# Fitting a minibinder to a DUF86 domain-containing protein

The starting design is a helical minibinder of 87 residues, and its target is a DUF86 domain-containing protein from Gammaproteobacteria.

Target sequence: MDRFGDNYQESILEHVKQCLEELEELQAISTSRTWTRLEYRAAERLLHILIEAAIGYAKQRVKKTAVAIPSDAYQAFEKLVDLNILNAQELVTWKKIIGLRNVLVHDYLNLNRELIKSIIDKQDYKVIADFFAKA

Starting design: QLEEELDDEEFQEFQRELIRESKDVLDVAFIFDDPEFVRRFRRRFARAVRSGGDEEAIEELLELLRERGAEDDFEEVLRRFFRRRRQ

The two are predicted to dock like this:
Amino acid sequence: MDRFGDNYQESILEHVKQCLEELEELQAISTSRTWTRLEYRAAERLLHILIEAAIGYAKQRVKKTAVAIPSDAYQAFEKLVDLNILNAQELVTWKKIIGLRNVLVHDYLNLNRELIKSIIDKQDYKVIADFFAKA
Amino acid sequence: QLEEELDDEEFQEFQRELIRESKDVLDVAFIFDDPEFVRRFRRRFARAVRSGGDEEAIEELLELLRERGAEDDFEEVLRRFFRRRRQ
């Protein structure tokens, strides 16, 4: 049954692949020189897109296997634990990633550039890529 | 208005130091993802800056970090930040 749920999943995975390829390119640039302002903005947008895609993917997975649609991002990941798709330690990590999304959206730190560069340099976004590869 | 801008600059410097020194930078994002917590922390932080790093003001900030679940390295960074400012 290839309903729009399956089409949604395929579309998300293709988009995620493109985001990851661009993030890898930005990381490669970072090893040889300082990013330009535009490159920092691209990294920020790519991380935000990647996180939102993971949240949407989690909600879609829960929708397919549960009665209720999750009301927020954290609840989606909690339900994946209930379904034995994630473990408790992974949930802790996703709580932190949702925190990153909130910081990026609301500009609480006004230091998104340093945060983003650290995440890209340390490849902390790889946990998000792993979610798509195994989920 | 000018005092708010200076307070914001000091807070941003602290945040940069947290990001630089933290073992897990996602913890920085997690601790500061709640706007009500951020408002409370910034207010107490500004008080600490204006008092020249008064020990009571610093201890109030440390209690907020502990209440939020911050790791010990956050407290170390906070104490080091105000130690440098007292010079």
């Amino acid at each position: 049954m290839d309903r729009f749920g399956d089409n949604y999943q395929e579309s998300i995975l293709e988009h995620v692949k493109q985001c990851l390829e661009e993030l890898e390119e930005l990381q490669a640039i970072s090893t040889s020189r300082t990013w330009t302002r535009l490159e920092y903005r691209a990294a920020e947008r790519l991380l935000h897109i990647l996180i939102e895609a993971a949240i949407g993917y989690a909600k879609q997975r829960v929708k397919k296997t549960a009665v209720a649609i999750p009301s927020d991002a954290y609840q989606a990941f909690e339900k994946l634990v209930d379904l034995n798709i994630l473990n408790a330690q992974e949930l802790v990590t996703w709580k932190k990633i949702i925190g990153l999304r909130n910081v990026l959206v609301h500009d609480y730190l006004n230091l998104n550039r340093e945060l983003i560069k650290s995440i890209i340099d340390k490849q902390d976004y790889k946990v998000i890529a792993d979610f798509f590869a195994k989920a | 208005q000018l005092e708010e801008e200076l307070d914001d600059e000091e807070f941003q410097e602290f945040q940069r130091e947290l990001i630089r020194e933290s073992k897990d930078v996602l913890d920085v994002a997690f601790i500061f993802d709640d706007p009500e917590f951020v408002r409370r922390f910034r207010r107490r932080f500004a008080r600490a800056v204006r008092s020249g790093g008064d020990e009571e003001a610093i201890e109030e900030l440390l209690e907020l970090l502990r209440e939020r679940g911050a790791e010990d390295d956050f407290e170390e960074v906070l104490r080091r930040f105000f130690r440098r400012r007292r010079q």

All structures and effects on binding here are a model's predictions, and none has been measured.

Residues numbered above 87 belong to the target, and edits are always in the binder. Helix 1 of the binder lies along target L109, L111, E114 and L115. Helix 2 crosses K95, K96, G99 and L100, with D27 and the loop residue D24 forming salt bridges to K96. Helix 3 begins beside the target's loop residue Y108. Each candidate is built from the running best, initially the starting design, and compared with it.

## Helix 2 and the start of helix 3

What does F32->L do in helix 2?

Prediction: Affinity decreases. F32 rests against target L109, and the leucine variant cannot be placed with confidence. The smaller side chain may cover L109 less well in this setting.

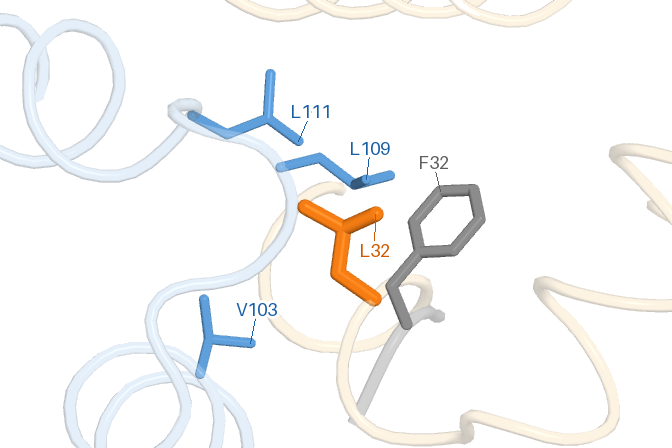
F32->L near target V103, L109 and L111, with the old side chain gray, the new one orange and target residues blue. Only one of the repeated predictions is pictured each time, with dashes for its possible hydrogen bonds; the discussion ignores those that don't recur across predictions.

How does A29->Y/P35->M fare?

Prediction: This candidate is expected to be a much weaker binder, with no reliable pose. A29 sits against L100, where a tyrosine ring may not fit. The proline touching Y108 also goes, so the cause could lie at either site.

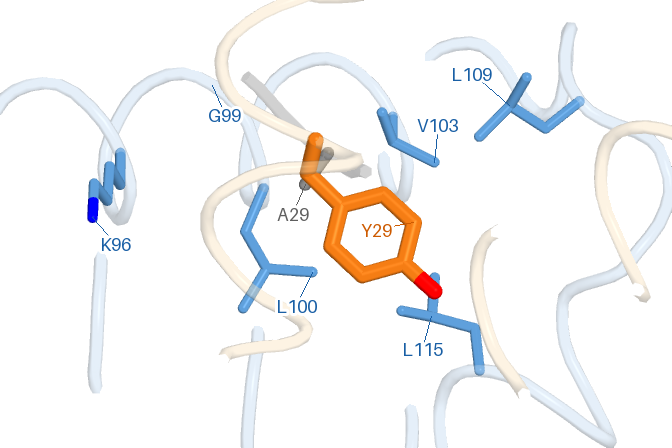
A29->Y beside target G99, L100 and V103.

What follows from F32->I/V38->T?

Prediction: Binding weakens, and the placement is uncertain. Isoleucine offers L109 a smaller surface than phenylalanine, while threonine puts a hydroxyl where V38 meets Y108. Both may erode nonpolar contact with the target loop.

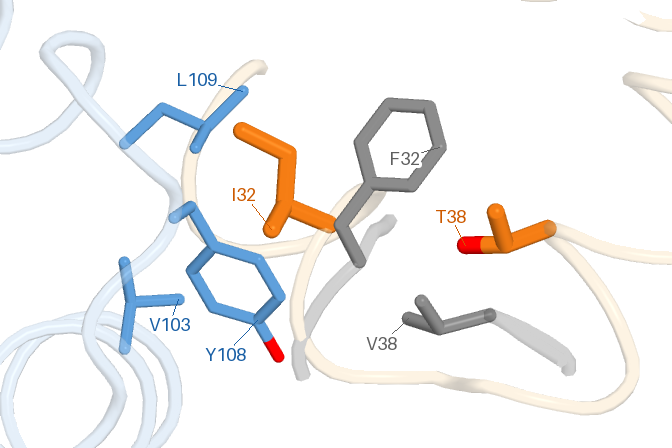
F32->I/V38->T with target V103, Y108 and L109.

What about Q12->I/L26->A/D27->E/D33->I?

Prediction: Affinity falls sharply, and no clear binding arrangement emerges. Alanine probably loses much of L26's contact with K96 and L100, and a branched isoleucine may crowd G99. The contacts of Q12 with L111 and D27 with K96 are also at stake.

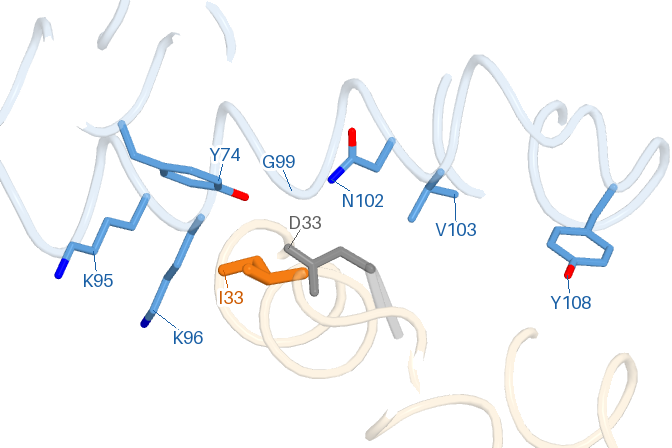
D33->I near target G99, N102 and V103.

How does V25->N/A29->W compare?

Prediction: The pair greatly weakens binding and leaves the pose unresolved. Asparagine is a polar substitute for the valine against L115, and tryptophan plausibly overfills the alanine's space at L100.

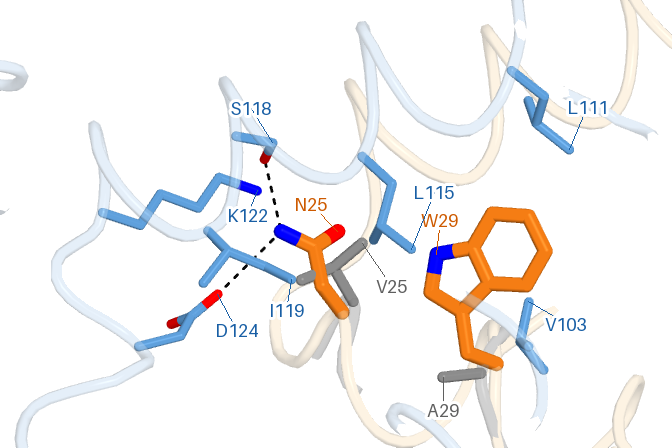
V25->N/A29->W among target V103, L115, S118 and I119.

## Across helices 1 and 2

What is the effect of Q12->H/Q15->I/L26->V/D54->G?

Prediction: A weaker binder is expected, without a dependable pose. Q12 and Q15 both touch L111, whereas the loop residue D54 has no lasting target contact. Valine may fall short of L26's reach toward K96 and L100, though no edit is isolated.

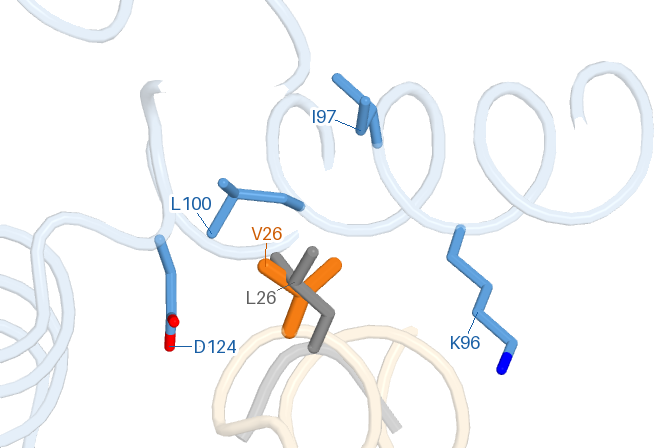
L26->V with target K96, I97 and L100.

Where does F11->H/Q15->A/R16->Q/L26->D lead?

Prediction: Affinity drops steeply, and the model cannot settle on a complex. F11 makes no consistent contact here, but shortening Q15 and R16 probably uncovers L111. Aspartate also brings a charge to the leucine's place beside nonpolar L100.

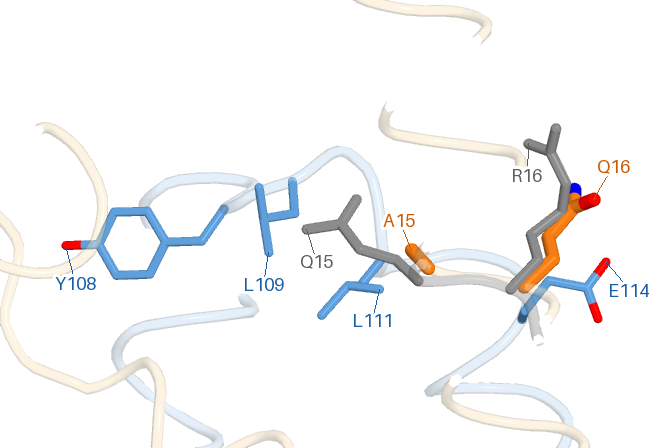
Q15->A/R16->Q near target L109, L111 and E114.

What does E3->F/Q15->I/D33->G/P35->K do?

Prediction: Affinity increases, and this candidate becomes the running best. I15 keeps the contacts with L109 and L111, offering these leucines a nonpolar partner. Where D33 leaned on G99, G33 makes a backbone hydrogen bond with N102, perhaps because glycine allows a closer approach. K35 still meets Y108, and F3 stays off the interface.

Elsewhere, R16 gains a salt bridge with E114 and V25 reaches S118, although D24 comes near the like-charged D124. No single edit can take the credit, and Q15->I also appears in an earlier losing candidate.

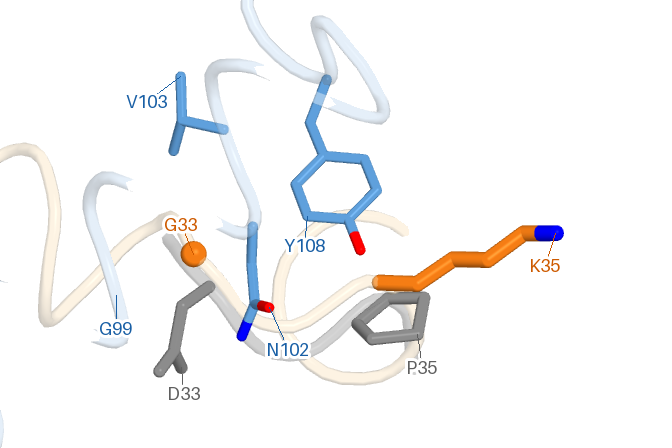
D33->G/P35->K with target G99, N102, V103 and Y108.

On this new background, how does L26->F/A29->N/F32->Y/K35->I fare?

Prediction: Binding weakens greatly, and the pose is in doubt. L26 now nestles among K96, I119 and D124, where a rigid ring may fit poorly. The other edits add polar groups beside L100 and L109 and replace the lysine against Y108.

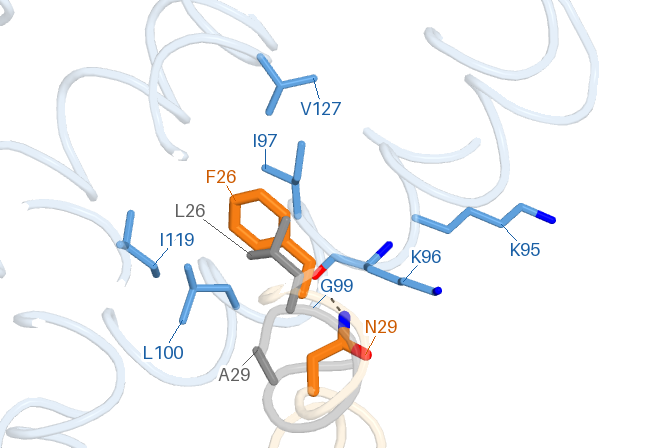
L26->F/A29->N near target K96, L100 and I119.

What happens with I15->T/L26->F/A29->T/D34->F?

Prediction: A far weaker binder is expected, with no trustworthy placement. Positions 26 and 29 again grow, which may crowd helix 2. Threonine also makes position 15 more polar against L109 and L111, while the loop residue D34 only grazes Y108 before the edit.

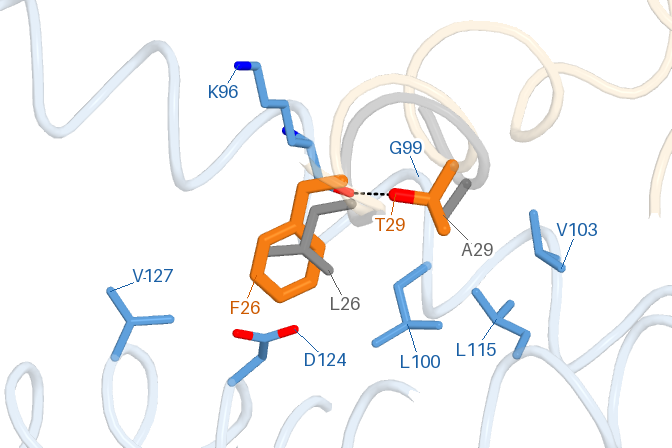
L26->F/A29->T beside target K96, L100 and D124.

## Around target K96 and L100

What does D27->M do alone?

Prediction: Affinity is essentially unchanged, and the edit is not kept. The salt bridge with K96 gives way to a glancing contact, and V25 loses touch with I119. D24 no longer sits near D124, so relief from repulsion may offset those losses.

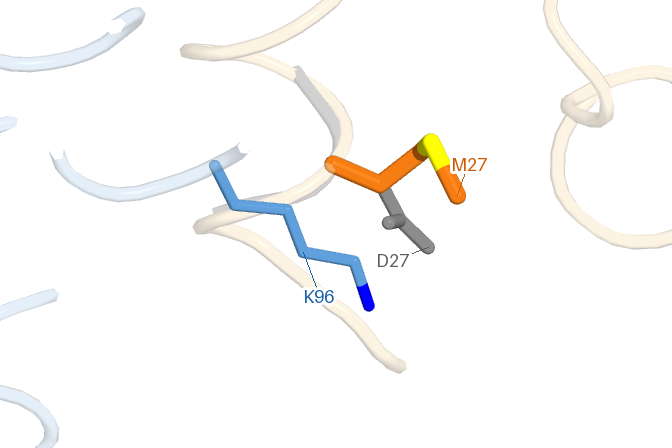
D27->M next to target K96.

How does I15->M/R16->Q/S22->E/L26->G compare?

Prediction: Affinity decreases sharply, with the binder's position left uncertain. Glycine removes the side chain lying among K96, I119 and D124 and may loosen helix 2. Glutamine cannot keep R16's salt bridge with E114. The shares of the edits at I15 and S22 are unknown.

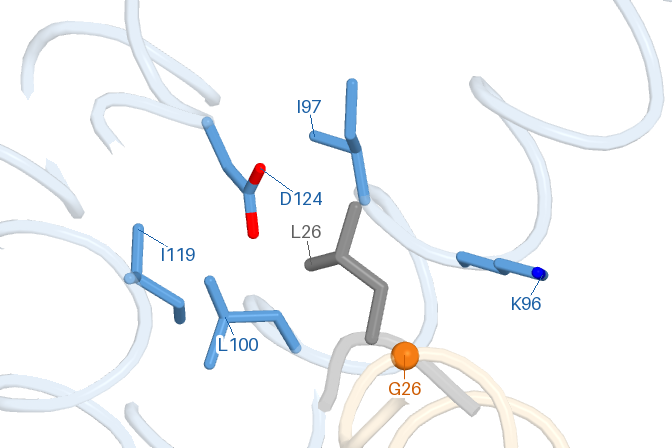
L26->G with target K96, I119 and D124.

What comes of I15->F/V25->A/L26->D/F32->Q?

Prediction: These edits weaken binding severely and yield no convincing pose. Alanine trims the valine touching S118 and I119, and aspartate at 26 could repel D124. The nonpolar partners of L109 change too, with position 15 becoming bulkier and position 32 polar.

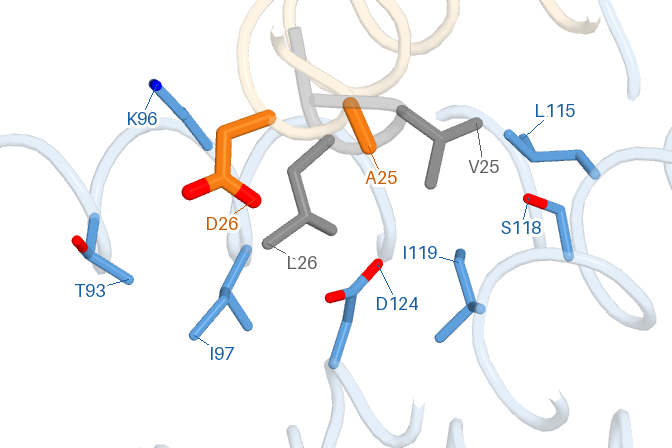
V25->A/L26->D laid onto the earlier design's pose, near target K96, S118, I119 and D124.

What about I19->F/A29->M?

Prediction: The candidate is expected to bind much more weakly, and its pose is unreliable. Both edits add nonpolar bulk, at I19 against E114 and L115 and at A29 against L100. Every replacement tried for A29 is larger and accompanies a large loss, suggesting limited room, although none is tested alone.

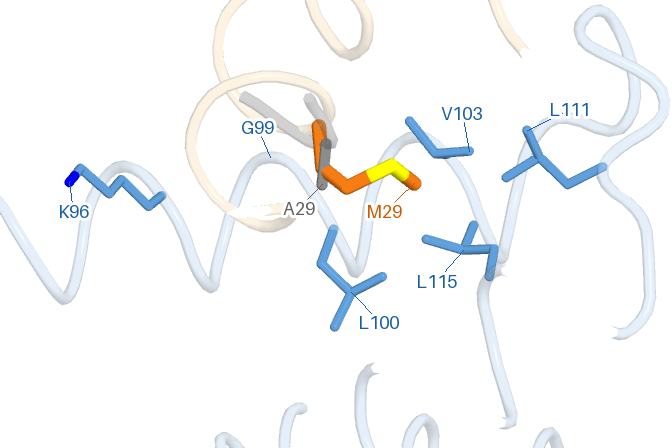
A29->M among target G99, L100, V103 and L115.

## The Y108 loop and the flanking contacts

What does F32->L do on the current running best?

Prediction: Affinity increases, and the edit is carried forward. F32's contact with L109 is replaced by a backbone hydrogen bond between L32 and Y108, while K35 slips away from Y108. The same edit is predicted to weaken the starting design, so context matters. Perhaps the neighboring G33 now lets a smaller side chain settle closer to the loop.

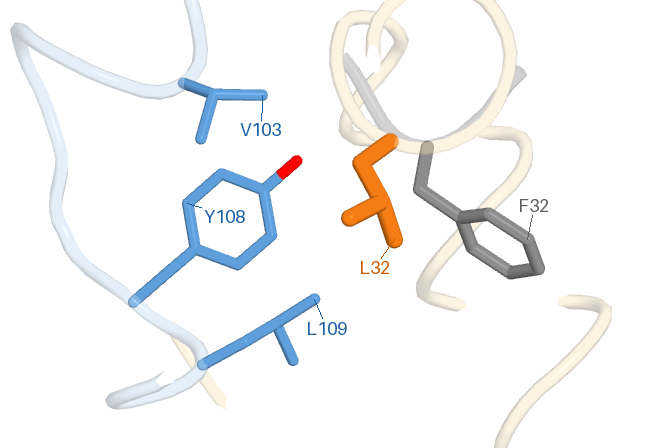
F32->L beside target V103, Y108 and L109.

How does D27->M/K35->R fare?

Prediction: The pair strengthens binding and gives a new running best. K35 only skims H106 and Y108, but R35 lies against Y108, whose ring suits arginine's flat guanidinium group. M27 trades the salt bridge for packing against K96. Q12 gains a hydrogen bond to the backbone of L109, and D24 is no longer close to D124.

The earlier neutral result for D27->M points toward arginine as the source of the gain, but the background has since changed.

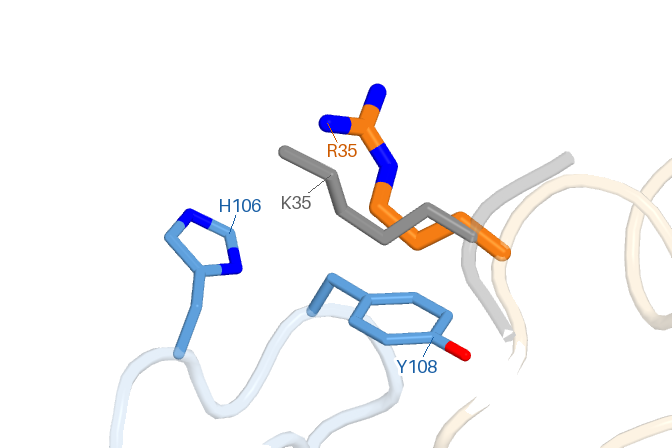
K35->R with target H106 and Y108.

What follows from S22->E/D24->E/M27->W/R42->K?

Prediction: Affinity falls greatly, and no pose is well supported. In the loop before helix 2, S22 makes a backbone hydrogen bond with K122 and D24 pairs with K96. Longer glutamates may upset that geometry, or tryptophan may crowd K96. R42, in helix 3, only brushes L109 beforehand.

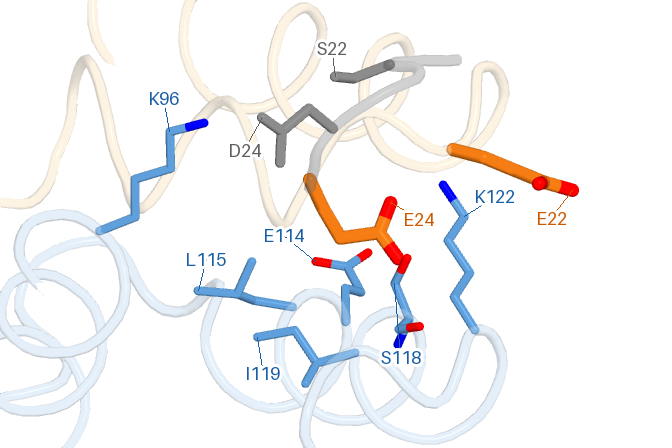
S22->E/D24->E laid onto the earlier design's pose, near target K96, S118 and K122.

What does F11->H/R16->H do in helix 1?

Prediction: A weaker binder is expected, so the running best stands. F11 by now rests on L109, and histidine loses that contact. H16 still touches L111 and E114, but a hydrogen bond replaces the salt bridge, consistent with histidine being mostly uncharged. Q12 loses its bond to L109, and R35 shifts from Y108 to H106. A new contact between L26 and I97 apparently does not compensate.

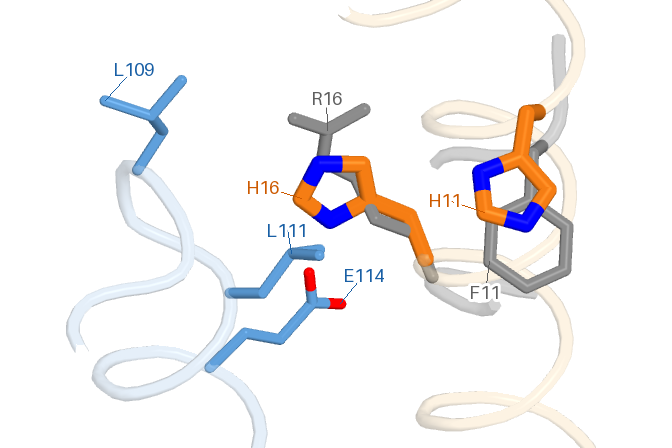
F11->H/R16->H with target L109, L111 and E114.

## The resulting interface

The best design overall carries E3->F/Q15->I/D27->M/F32->L/D33->G/P35->R. It has a confidently modelled interface and is predicted to bind much more strongly than the starting design.

Final design: QLFEELDDEEFQEFIRELIRESKDVLMVAFILGDREFVRRFRRRFARAVRSGGDEEAIEELLELLRERGAEDDFEEVLRRFFRRRRQ

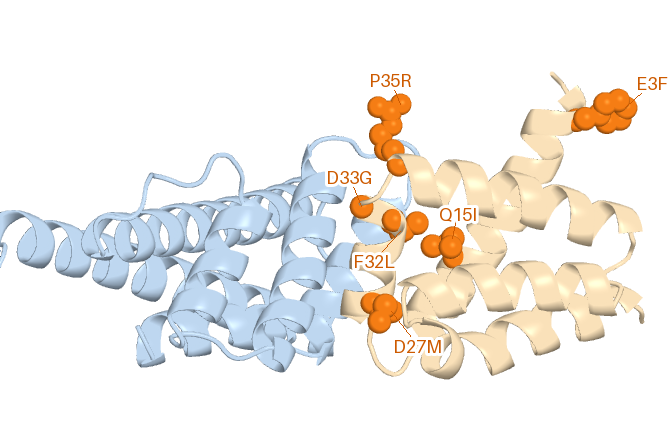
The whole final complex, with the target pale blue, the binder pale orange and side chains that differ from the start as orange spheres.

## What this target wants from a binder

On helix 1, the predictions favor nonpolar F11, I15 and I19 against target L109, L111 and L115. They also favor a positive R16 opposite E114, and Q12 bonding to the backbone of L109. In the following loop, short polar S22 and acidic D24 meet K122 and K96.

On helix 2, they favor medium-sized nonpolar V25 and L26, a small A29 against L100, and aromatic F30 over K95 and K96. Position 27 accepts aspartate or methionine. L32 and G33 make backbone hydrogen bonds with Y108 and N102, though leucine helps only in the edited background. Arginine at 35 suits the ring of Y108.

The predictions disfavor enlarging A29, shrinking, enlarging or charging L26, making the nonpolar contacts polar, and removing the charge at 16. Most of these warnings rest on combined edits with uncertain poses, so they apply more firmly to the combinations than to any one residue.